Student: The target is a DUF3347 domain-containing protein from Bacteroidota.

Target sequence: MKKLFLSLLFSAASITAFAQKSDAQIEKLYQNYIAIKNALTQDDVAKTSAAAKVFLQSASAVDFKILSEDNVNKLRKDAGAITEAKNIATQRNYFFNLSDNMAAIANHFKVSSTPVYVQYCPMAKGQWLSNEKEIKNPYYGNSMLTCGSVKAEIKK

Starting minibinder: NDDEDKEQDLQYMKEFREARNKEEQIEILQRMYKFYSRSLVRIIREMKEAREEGASEEIQQELRSDHEDDVLALYQISKRIAELRRELAQ

Predicted complex (target, then binder):
Amino acid sequence: MKKLFLSLLFSAASITAFAQKSDAQIEKLYQNYIAIKNALTQDDVAKTSAAAKVFLQSASAVDFKILSEDNVNKLRKDAGAITEAKNIATQRNYFFNLSDNMAAIANHFKVSSTPVYVQYCPMAKGQWLSNEKEIKNPYYGNSMLTCGSVKAEIKK
Amino acid sequence: NDDEDKEQDLQYMKEFREARNKEEQIEILQRMYKFYSRSLVRIIREMKEAREEGASEEIQQELRSDHEDDVLALYQISKRIAELRRELAQ
């Protein structure tokens, strides 16, 4: 009785601690994605590259029990290409697929303590995630910043 | 074809990025408007045909989504043209 009760307490504490660590890794990954999105809305190549490098490092740090190696490699491929790109158009080309993969993650995991908005621009045929309902388009940047709409809200 | 539409959108994004002034941006947007207007007419026809042929709900929902995208695109293009014209009038 006492040994079983103590074992259950340790098991419950271990599960809670692991869940909190998993949430932190995924939340950090998401916040670093948002930094890429925000830099793209500013048409800023250097800021986009710097944000993508930080994202790449956070993606590489995610526990394989949370995200499979294949999923992590997809994120790293796109973030690496964004990091190394010398122009905004190339960065945006890789951002399409990065956003699709992040949307899949956000539908499966809790990535934020606040709602996550899936936004979409039909003139780019591209989606992205945002902390805010306000549309700031990362594919067009300042040339057509308000192009898009909220297609979905993810609450976890 | 979704691949052809994506390629056309990428081409417009390139042209818009490379435009030298607001007048060139308006000209690009006017071509985009014509493109989406033709797409909208096609989608409306396809929606009618799908209903008459008894296409699956999945197919009909996809067409409704494409219709909504075209309507949104036409609205956004019109809004942007109006904004640019106001800026040029200053």
């Amino acid at each position: 009785m006492k040994k079983l009760f103590l074992s259950l307490l340790f098991s419950a504490a271990s599960i809670t601690a692991f869940a909190q660590k998993s949430d932190a890794q995924i939340e950090k990954l998401y916040q670093n994605y948002i930094a890429i999105k925000n830099a793209l809305t500013q048409d800023d190549v250097a800021k986009t590259s710097a944000a993508a490098k930080v994202f790449l490092q956070s993606a590489s740090a995610v526990d394989f029990k949370i995200l499979s190696e294949d999923n992590v490699n997809k994120l790293r491929k796109d973030a690496g290409a964004i990091t190394e790109a010398k122009n905004i158009a190339t960065q945006r080309n890789y951002f399409f697929n990065l956003s699709d993969n992040m949307a899949a993650i956000a539908n499966h995991f809790k990535v934020s303590s606040t709602p996550v908005y899936v936004q979409y621009c039909p003139m780019a045929k591209g989606q992205w995630l945002s902390n805010e309902k306000e549309i700031k388009n990362p594919y067009y940047g300042n040339s057509m910043l308000t192009c898009g709409s909220v297609k979905a809200e993810i609450k976890k | 074809n979704d691949d052809e539409d994506k390629e056309q959108d990428l081409q417009y994004m390139k042209e818009f990025r490379e435009a030298r002034n607001k007048e060139e941006q308006i000209e690009i947007l006017q071509r985009m408007y014509k493109f989406y207007s033709r797409s909208l007419v096609r989608i409306i026809r396809e929606m009618k045909e799908a209903r008459e042929e008894g296409a699956s709900e999945e197919i009909q929902q996809e067409l409704r989504s494409d219709h909504e995208d075209d309507v949104l695109a036409l609205y956004q293009i019109s809004k942007r043209i109006a904004e640019l014209r106001r800026e040029l009038a200053q």

Every structure and outcome here is a computer prediction, not a measurement.

What does Tyr36Asp/Asp69Tyr do to the binder?

Tutor: It ranks far lower than the start, which remains the incumbent. Originally, binder Tyr36 hydrogen-bonds to the backbone of target Pro122 and rests against Met123, while binder Asp69 touches target Pro122 and forms a salt bridge with Lys151. The variant cannot be placed reliably on the target, and either mutation could be responsible.

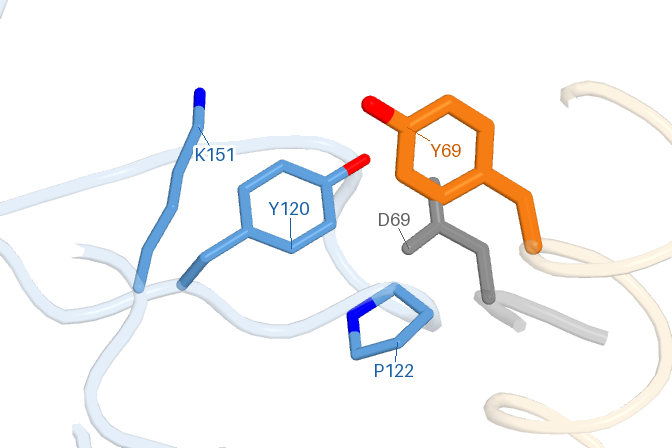
Asp69Tyr near target Tyr120, Pro122 and Lys151, with the old side chain gray, the new one orange and target residues blue. In every panel, a dashed line is a polar contact in that particular model; some don't hold up in repeat predictions, and the text doesn't count them.

Student: How about Met13Arg/Arg80His?

Tutor: This pair ranks lower. Met13, on the binder's first helix, lies against target Ala124, Tyr139 and Tyr140, and Arg80, on its third, hydrogen-bonds to the backbone of target Ser143. A charge may suit that largely nonpolar patch poorly, and histidine may not reach the backbone, but no dependable arrangement emerges to check either idea.

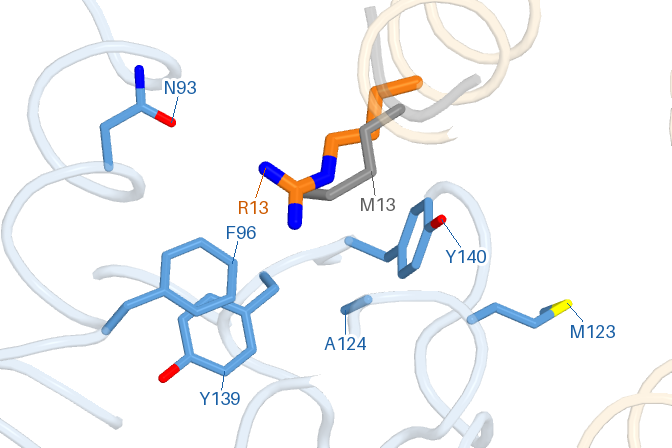
Met13Arg with target Phe96, Ala124, Tyr139 and Tyr140.

Student: And Leu72Phe/Arg80Val?

Tutor: It ranks much lower. Binder Leu72 sits against target Pro122, where a phenyl ring might be crowded, and valine cannot make arginine's side-chain hydrogen bond to target Ser143. The variant's placement is uncertain, and the two effects cannot be separated.

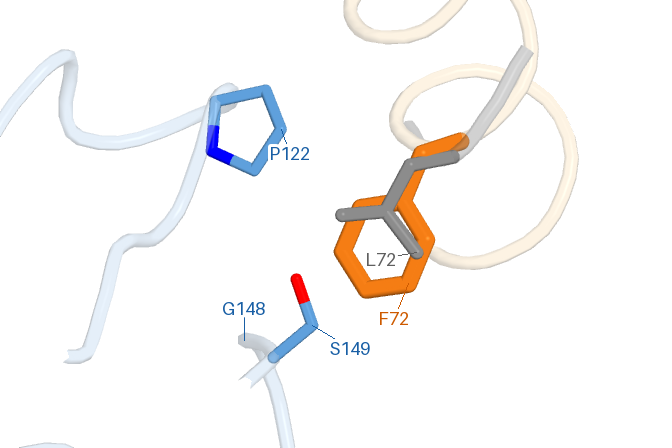
Leu72Phe beside target Pro122, Gly148 and Ser149.

Student: What happens with Asp69Trp alone?

Tutor: The variant ranks far lower, with no trustworthy model of the complex. Tryptophan removes the charge that pairs with target Lys151 and adds a large ring beside Pro122. Both lost attraction and crowding are plausible causes.

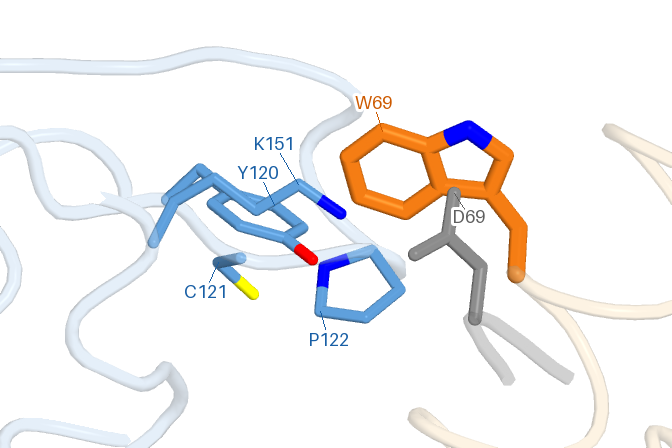
Asp69Trp among target Tyr120, Cys121, Pro122 and Lys151.

Student: Where does Lys6Leu/Asp69Asn land?

Tutor: Lower than the incumbent. Binder Lys6 leans on target Phe96 and hydrogen-bonds to the backbone of Lys125, a bond leucine's side chain cannot make. Asparagine keeps aspartate's size but not its charge. Either loss could matter, and the new contacts are too uncertain to read.

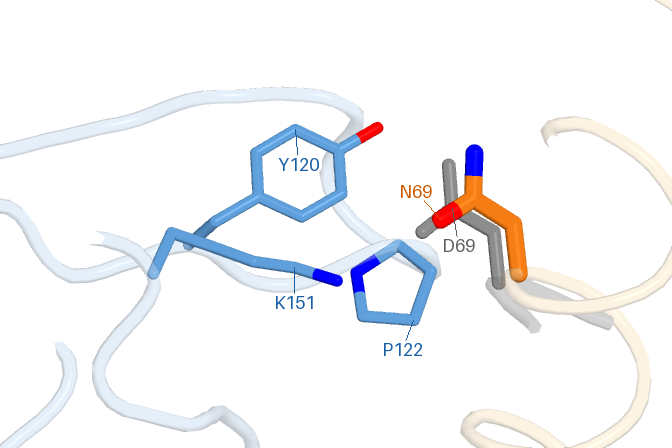
Asp69Asn with target Tyr120, Pro122 and Lys151.

Student: What about Lys79Arg?

Tutor: It ranks about level, so the incumbent stays. Lysine and arginine are both positive, and at this spot on the binder's third helix each only grazes target Thr146, so the interface hardly changes.

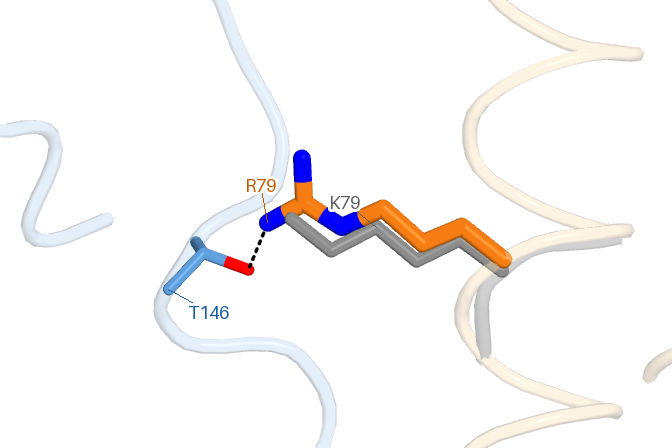
Lys79Arg next to target Thr146.

Student: How does Gln25His/Gln76Tyr fare?

Tutor: The ranking is essentially unchanged, and neither mutation is kept. Binder position 25 goes from no lasting contact to brushing target Ser143. Binder Gln76 only skims the surface, whereas tyrosine lies against target Pro122 and Gly148 and hydrogen-bonds to the latter's backbone. Binder Asp69 also gains a hydrogen bond to target Tyr120. However, the first helix loses packing against target Phe96 and Ala124 and its salt bridge to Lys125, so gains and losses may cancel.

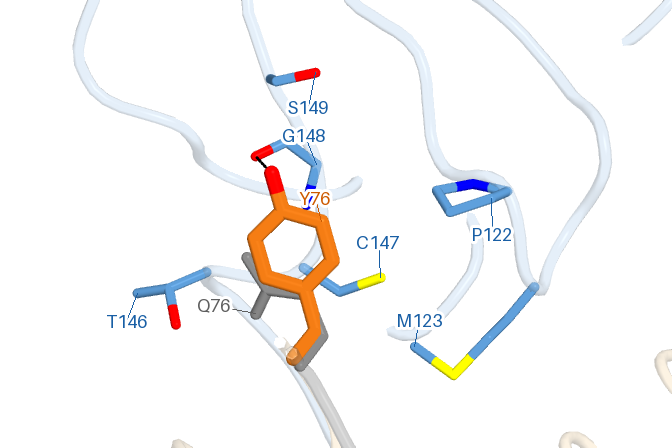
Gln76Tyr with target Pro122, Met123, Cys147 and Gly148.

Student: And Met32Tyr/Lys79Met?

Tutor: That variant ranks far lower and has no reliable placement. Met32, on the binder's second helix, touches target Met123, and a rigid ring may fit worse there than a flexible chain. Binder Lys79 makes only glancing contact with target Thr146, but its replacement cannot be cleared of blame.

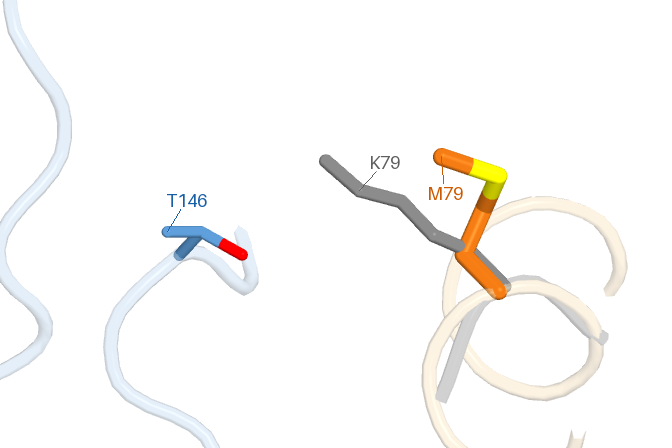
Lys79Met beside target Thr146.

Student: What does Asp69Met give?

Tutor: A lower rank, again without a dependable complex. Methionine is flexible but cannot form a salt bridge with target Lys151. Every variant replacing binder Asp69 has fallen, including those that change nothing else, which suggests that a small acidic side chain suits this site.

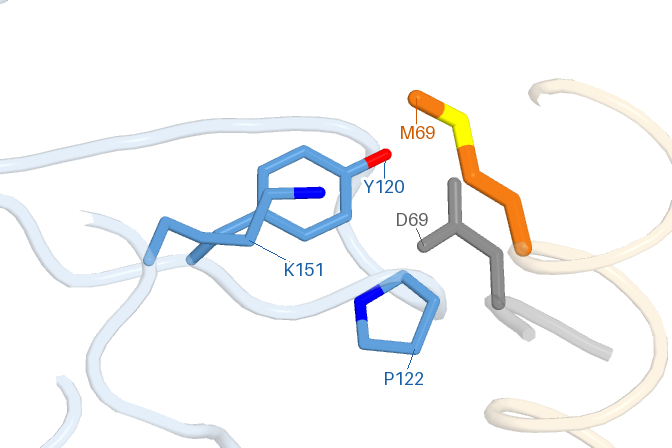
Asp69Met near target Tyr120, Pro122 and Lys151.

Student: What about Phe16Leu?

Tutor: It ranks far higher and becomes the incumbent. On the binder's first helix, Phe16 contacts target Ser143 and Met144, while leucine contacts Tyr140 and Ser143. Binder Gln76 also picks up a hydrogen bond to target Thr146. Leucine is still hydrophobic but smaller, and may let the helices settle more comfortably, though these modest contact changes do not fully explain so large a gain.

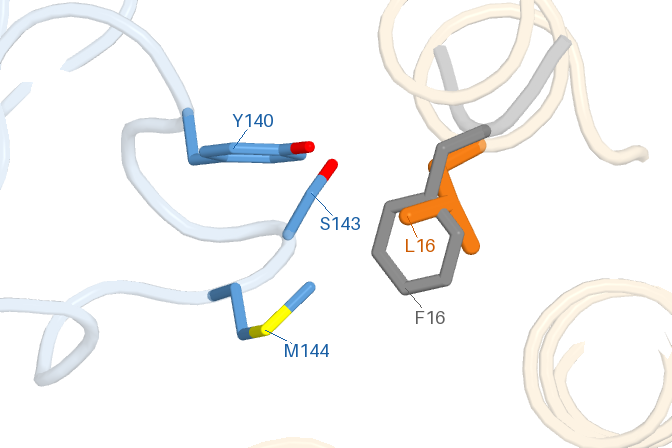
Phe16Leu with target Tyr140, Ser143 and Met144.

Student: On that background, how does Asp9Arg/Ala73Ser do?

Tutor: It ranks higher, and both mutations carry forward. Binder Asp9 touches target Met123 and pairs with Lys125; arginine gives up that salt bridge and simply lies along the lysine. At binder position 73, serine keeps alanine's contact with target Met123 and adds a hydrogen bond to its backbone.

Elsewhere, binder Met13 trades target Ala124 for Arg92 and Phe96, binder Arg17 reaches target Asp43, and binder Lys6 stops resting on target Phe96 and Lys125. A small hydroxyl satisfying a backbone group is an appealing explanation, but the rearranged first-helix contacts could matter too, so neither mutation gets sole credit.

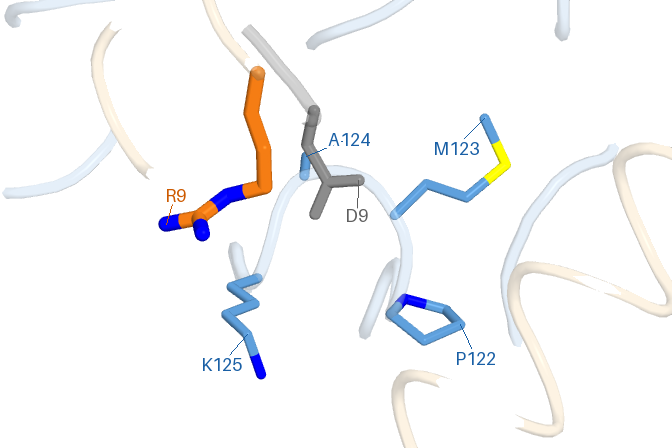
Asp9Arg alongside target Pro122, Met123, Ala124 and Lys125.

Student: What is the result of Ser73Tyr/Gln76Leu?

Tutor: It ranks far below the incumbent. Binder Ser73 sits close to the backbone of target Met123, where tyrosine probably lacks room. Binder Gln76, now against target Cys147, loses its polar amide as well. With no credible placement for the variant, the cause remains an inference.

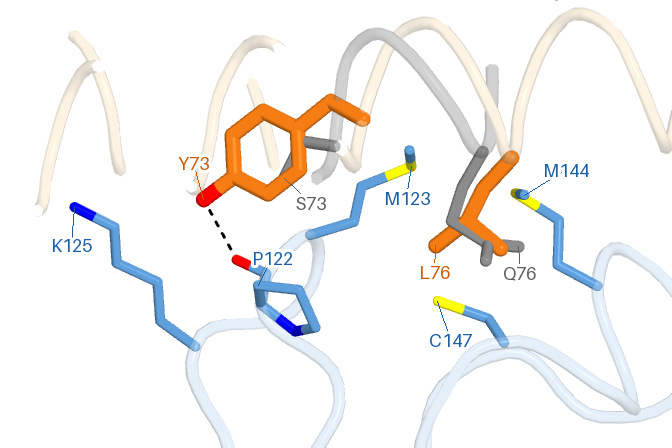
Ser73Tyr/Gln76Leu with target Pro122, Met123, Met144 and Cys147.

Student: And Tyr36Thr?

Tutor: This one ranks much lower. In the incumbent, binder Tyr36 presses against target Met123 and hydrogen-bonds to that residue's backbone. Threonine makes no persistent contact, and binder Met13 also loses target Arg92 and Phe96. Threonine has a hydroxyl too, but apparently the long aromatic side chain is needed to span the gap. That fits the earlier drop with the variant containing Tyr36Asp.

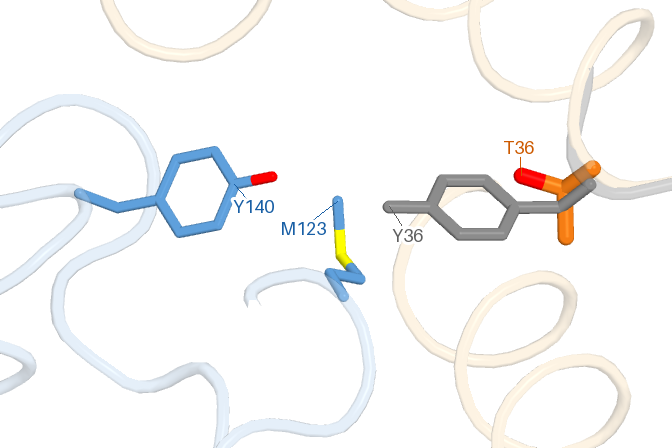
Tyr36Thr near target Met123 and Tyr140.

Student: How does Arg17Ala compare?

Tutor: It ranks higher and takes over as the incumbent. Binder Arg17 touches target Asp43 but also holds its positive charge near target Arg92. Alanine only brushes target Ile88 and Arg92, and binder Leu10 gains contact with target Asn93. Relieving the repulsion seems to be worth more than the contact given up.

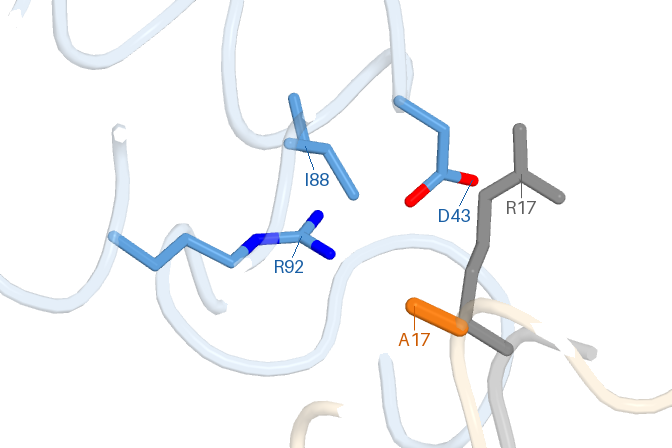
Arg17Ala with target Asp43, Ile88 and Arg92.

Student: What about Ser73Met?

Tutor: The variant ranks lower, so serine stays. Methionine touches target Pro122 as well as Met123, but the backbone hydrogen bond disappears. Binder Asp66 loses its salt bridge to target Lys125, which now lies near the like charge of binder Arg9, and binder Leu10 leaves target Asn93. Binder Asp69 swaps a hydrogen bond with target Tyr120 for a salt bridge with Lys151, and binder Met32 gains target Met123. The extra bulk appears to disturb the surrounding polar contacts more than the added packing repays.

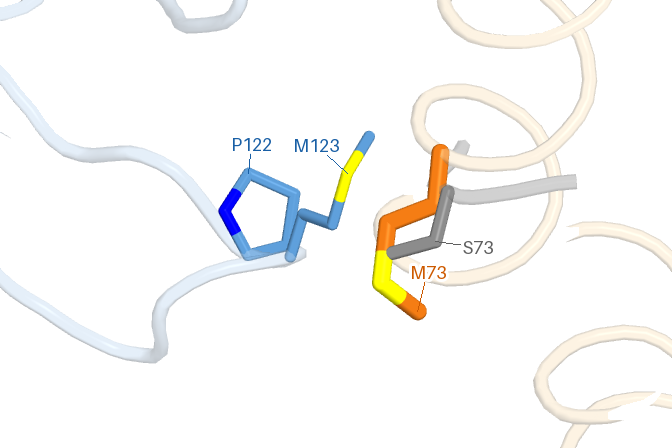
Ser73Met beside target Pro122 and Met123.

Student: And Met13Phe/Ile77Leu?

Tutor: It ranks far lower, leaving the incumbent in place. Binder Met13 nestles among target Arg92, Phe96, Tyr139 and Tyr140; phenylalanine keeps Phe96 and Tyr140 and adds Ala124, but loses the others. Binder position 77 touches target Met123 with either side chain. Binder Leu10 and Lys14 lose target Phe96 and Ala89 respectively, although binder Arg80 gains a hydrogen bond to the backbone of target Asn142. A rigid ring may displace the first helix, but leucine's different branching could also contribute.

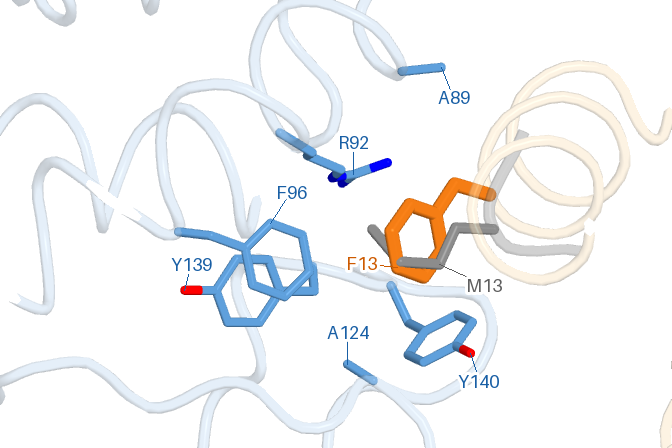
Met13Phe among target Arg92, Phe96, Ala124, Tyr139 and Tyr140.

Student: Which design is best overall?

Tutor: The one carrying Asp9Arg/Phe16Leu/Arg17Ala/Ala73Ser. It ranks far higher than the start, and its interface is predicted with confidence.

Final sequence: NDDEDKEQRLQYMKELAEARNKEEQIEILQRMYKFYSRSLVRIIREMKEAREEGASEEIQQELRSDHEDDVLSLYQISKRIAELRRELAQ

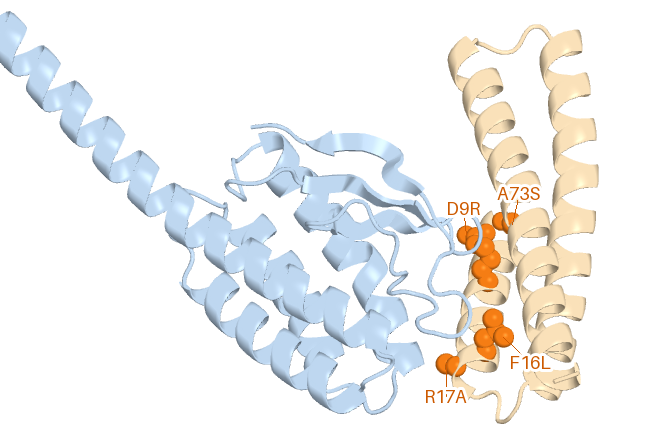
The whole final complex, with the target pale blue, the binder pale orange and side chains that differ from the start as orange spheres.

Student: What does this target want from a binder?

Tutor: The predictions favor a close fit around the target loop containing Pro122 and Met123. Binder Tyr36 and Ser73 hydrogen-bond to its backbone, the former apparently needing reach and the latter compactness, while binder Leu72 and Ile77 supply hydrophobic packing. A small acid is favored at binder position 69, which in the final model hydrogen-bonds to target Tyr120 and joins binder Asp66 in pairing with target Lys125.

On the binder's first helix, the favored side chains are a flexible Met13 against target Phe96, Tyr139 and Tyr140, a medium-sized hydrophobic Leu16 against target Tyr140 and Ser143, and a small, neutral Ala17. Binder Arg80 bonds to the backbone of target Ser143, though positions 13, 72, 77 and 80 change only in paired mutations, so their individual needs are less certain.

The predictions argue against bulk at binder positions 69 and 73, phenylalanine at 16, a short side chain at 36, and a positive charge at 17, next to target Arg92.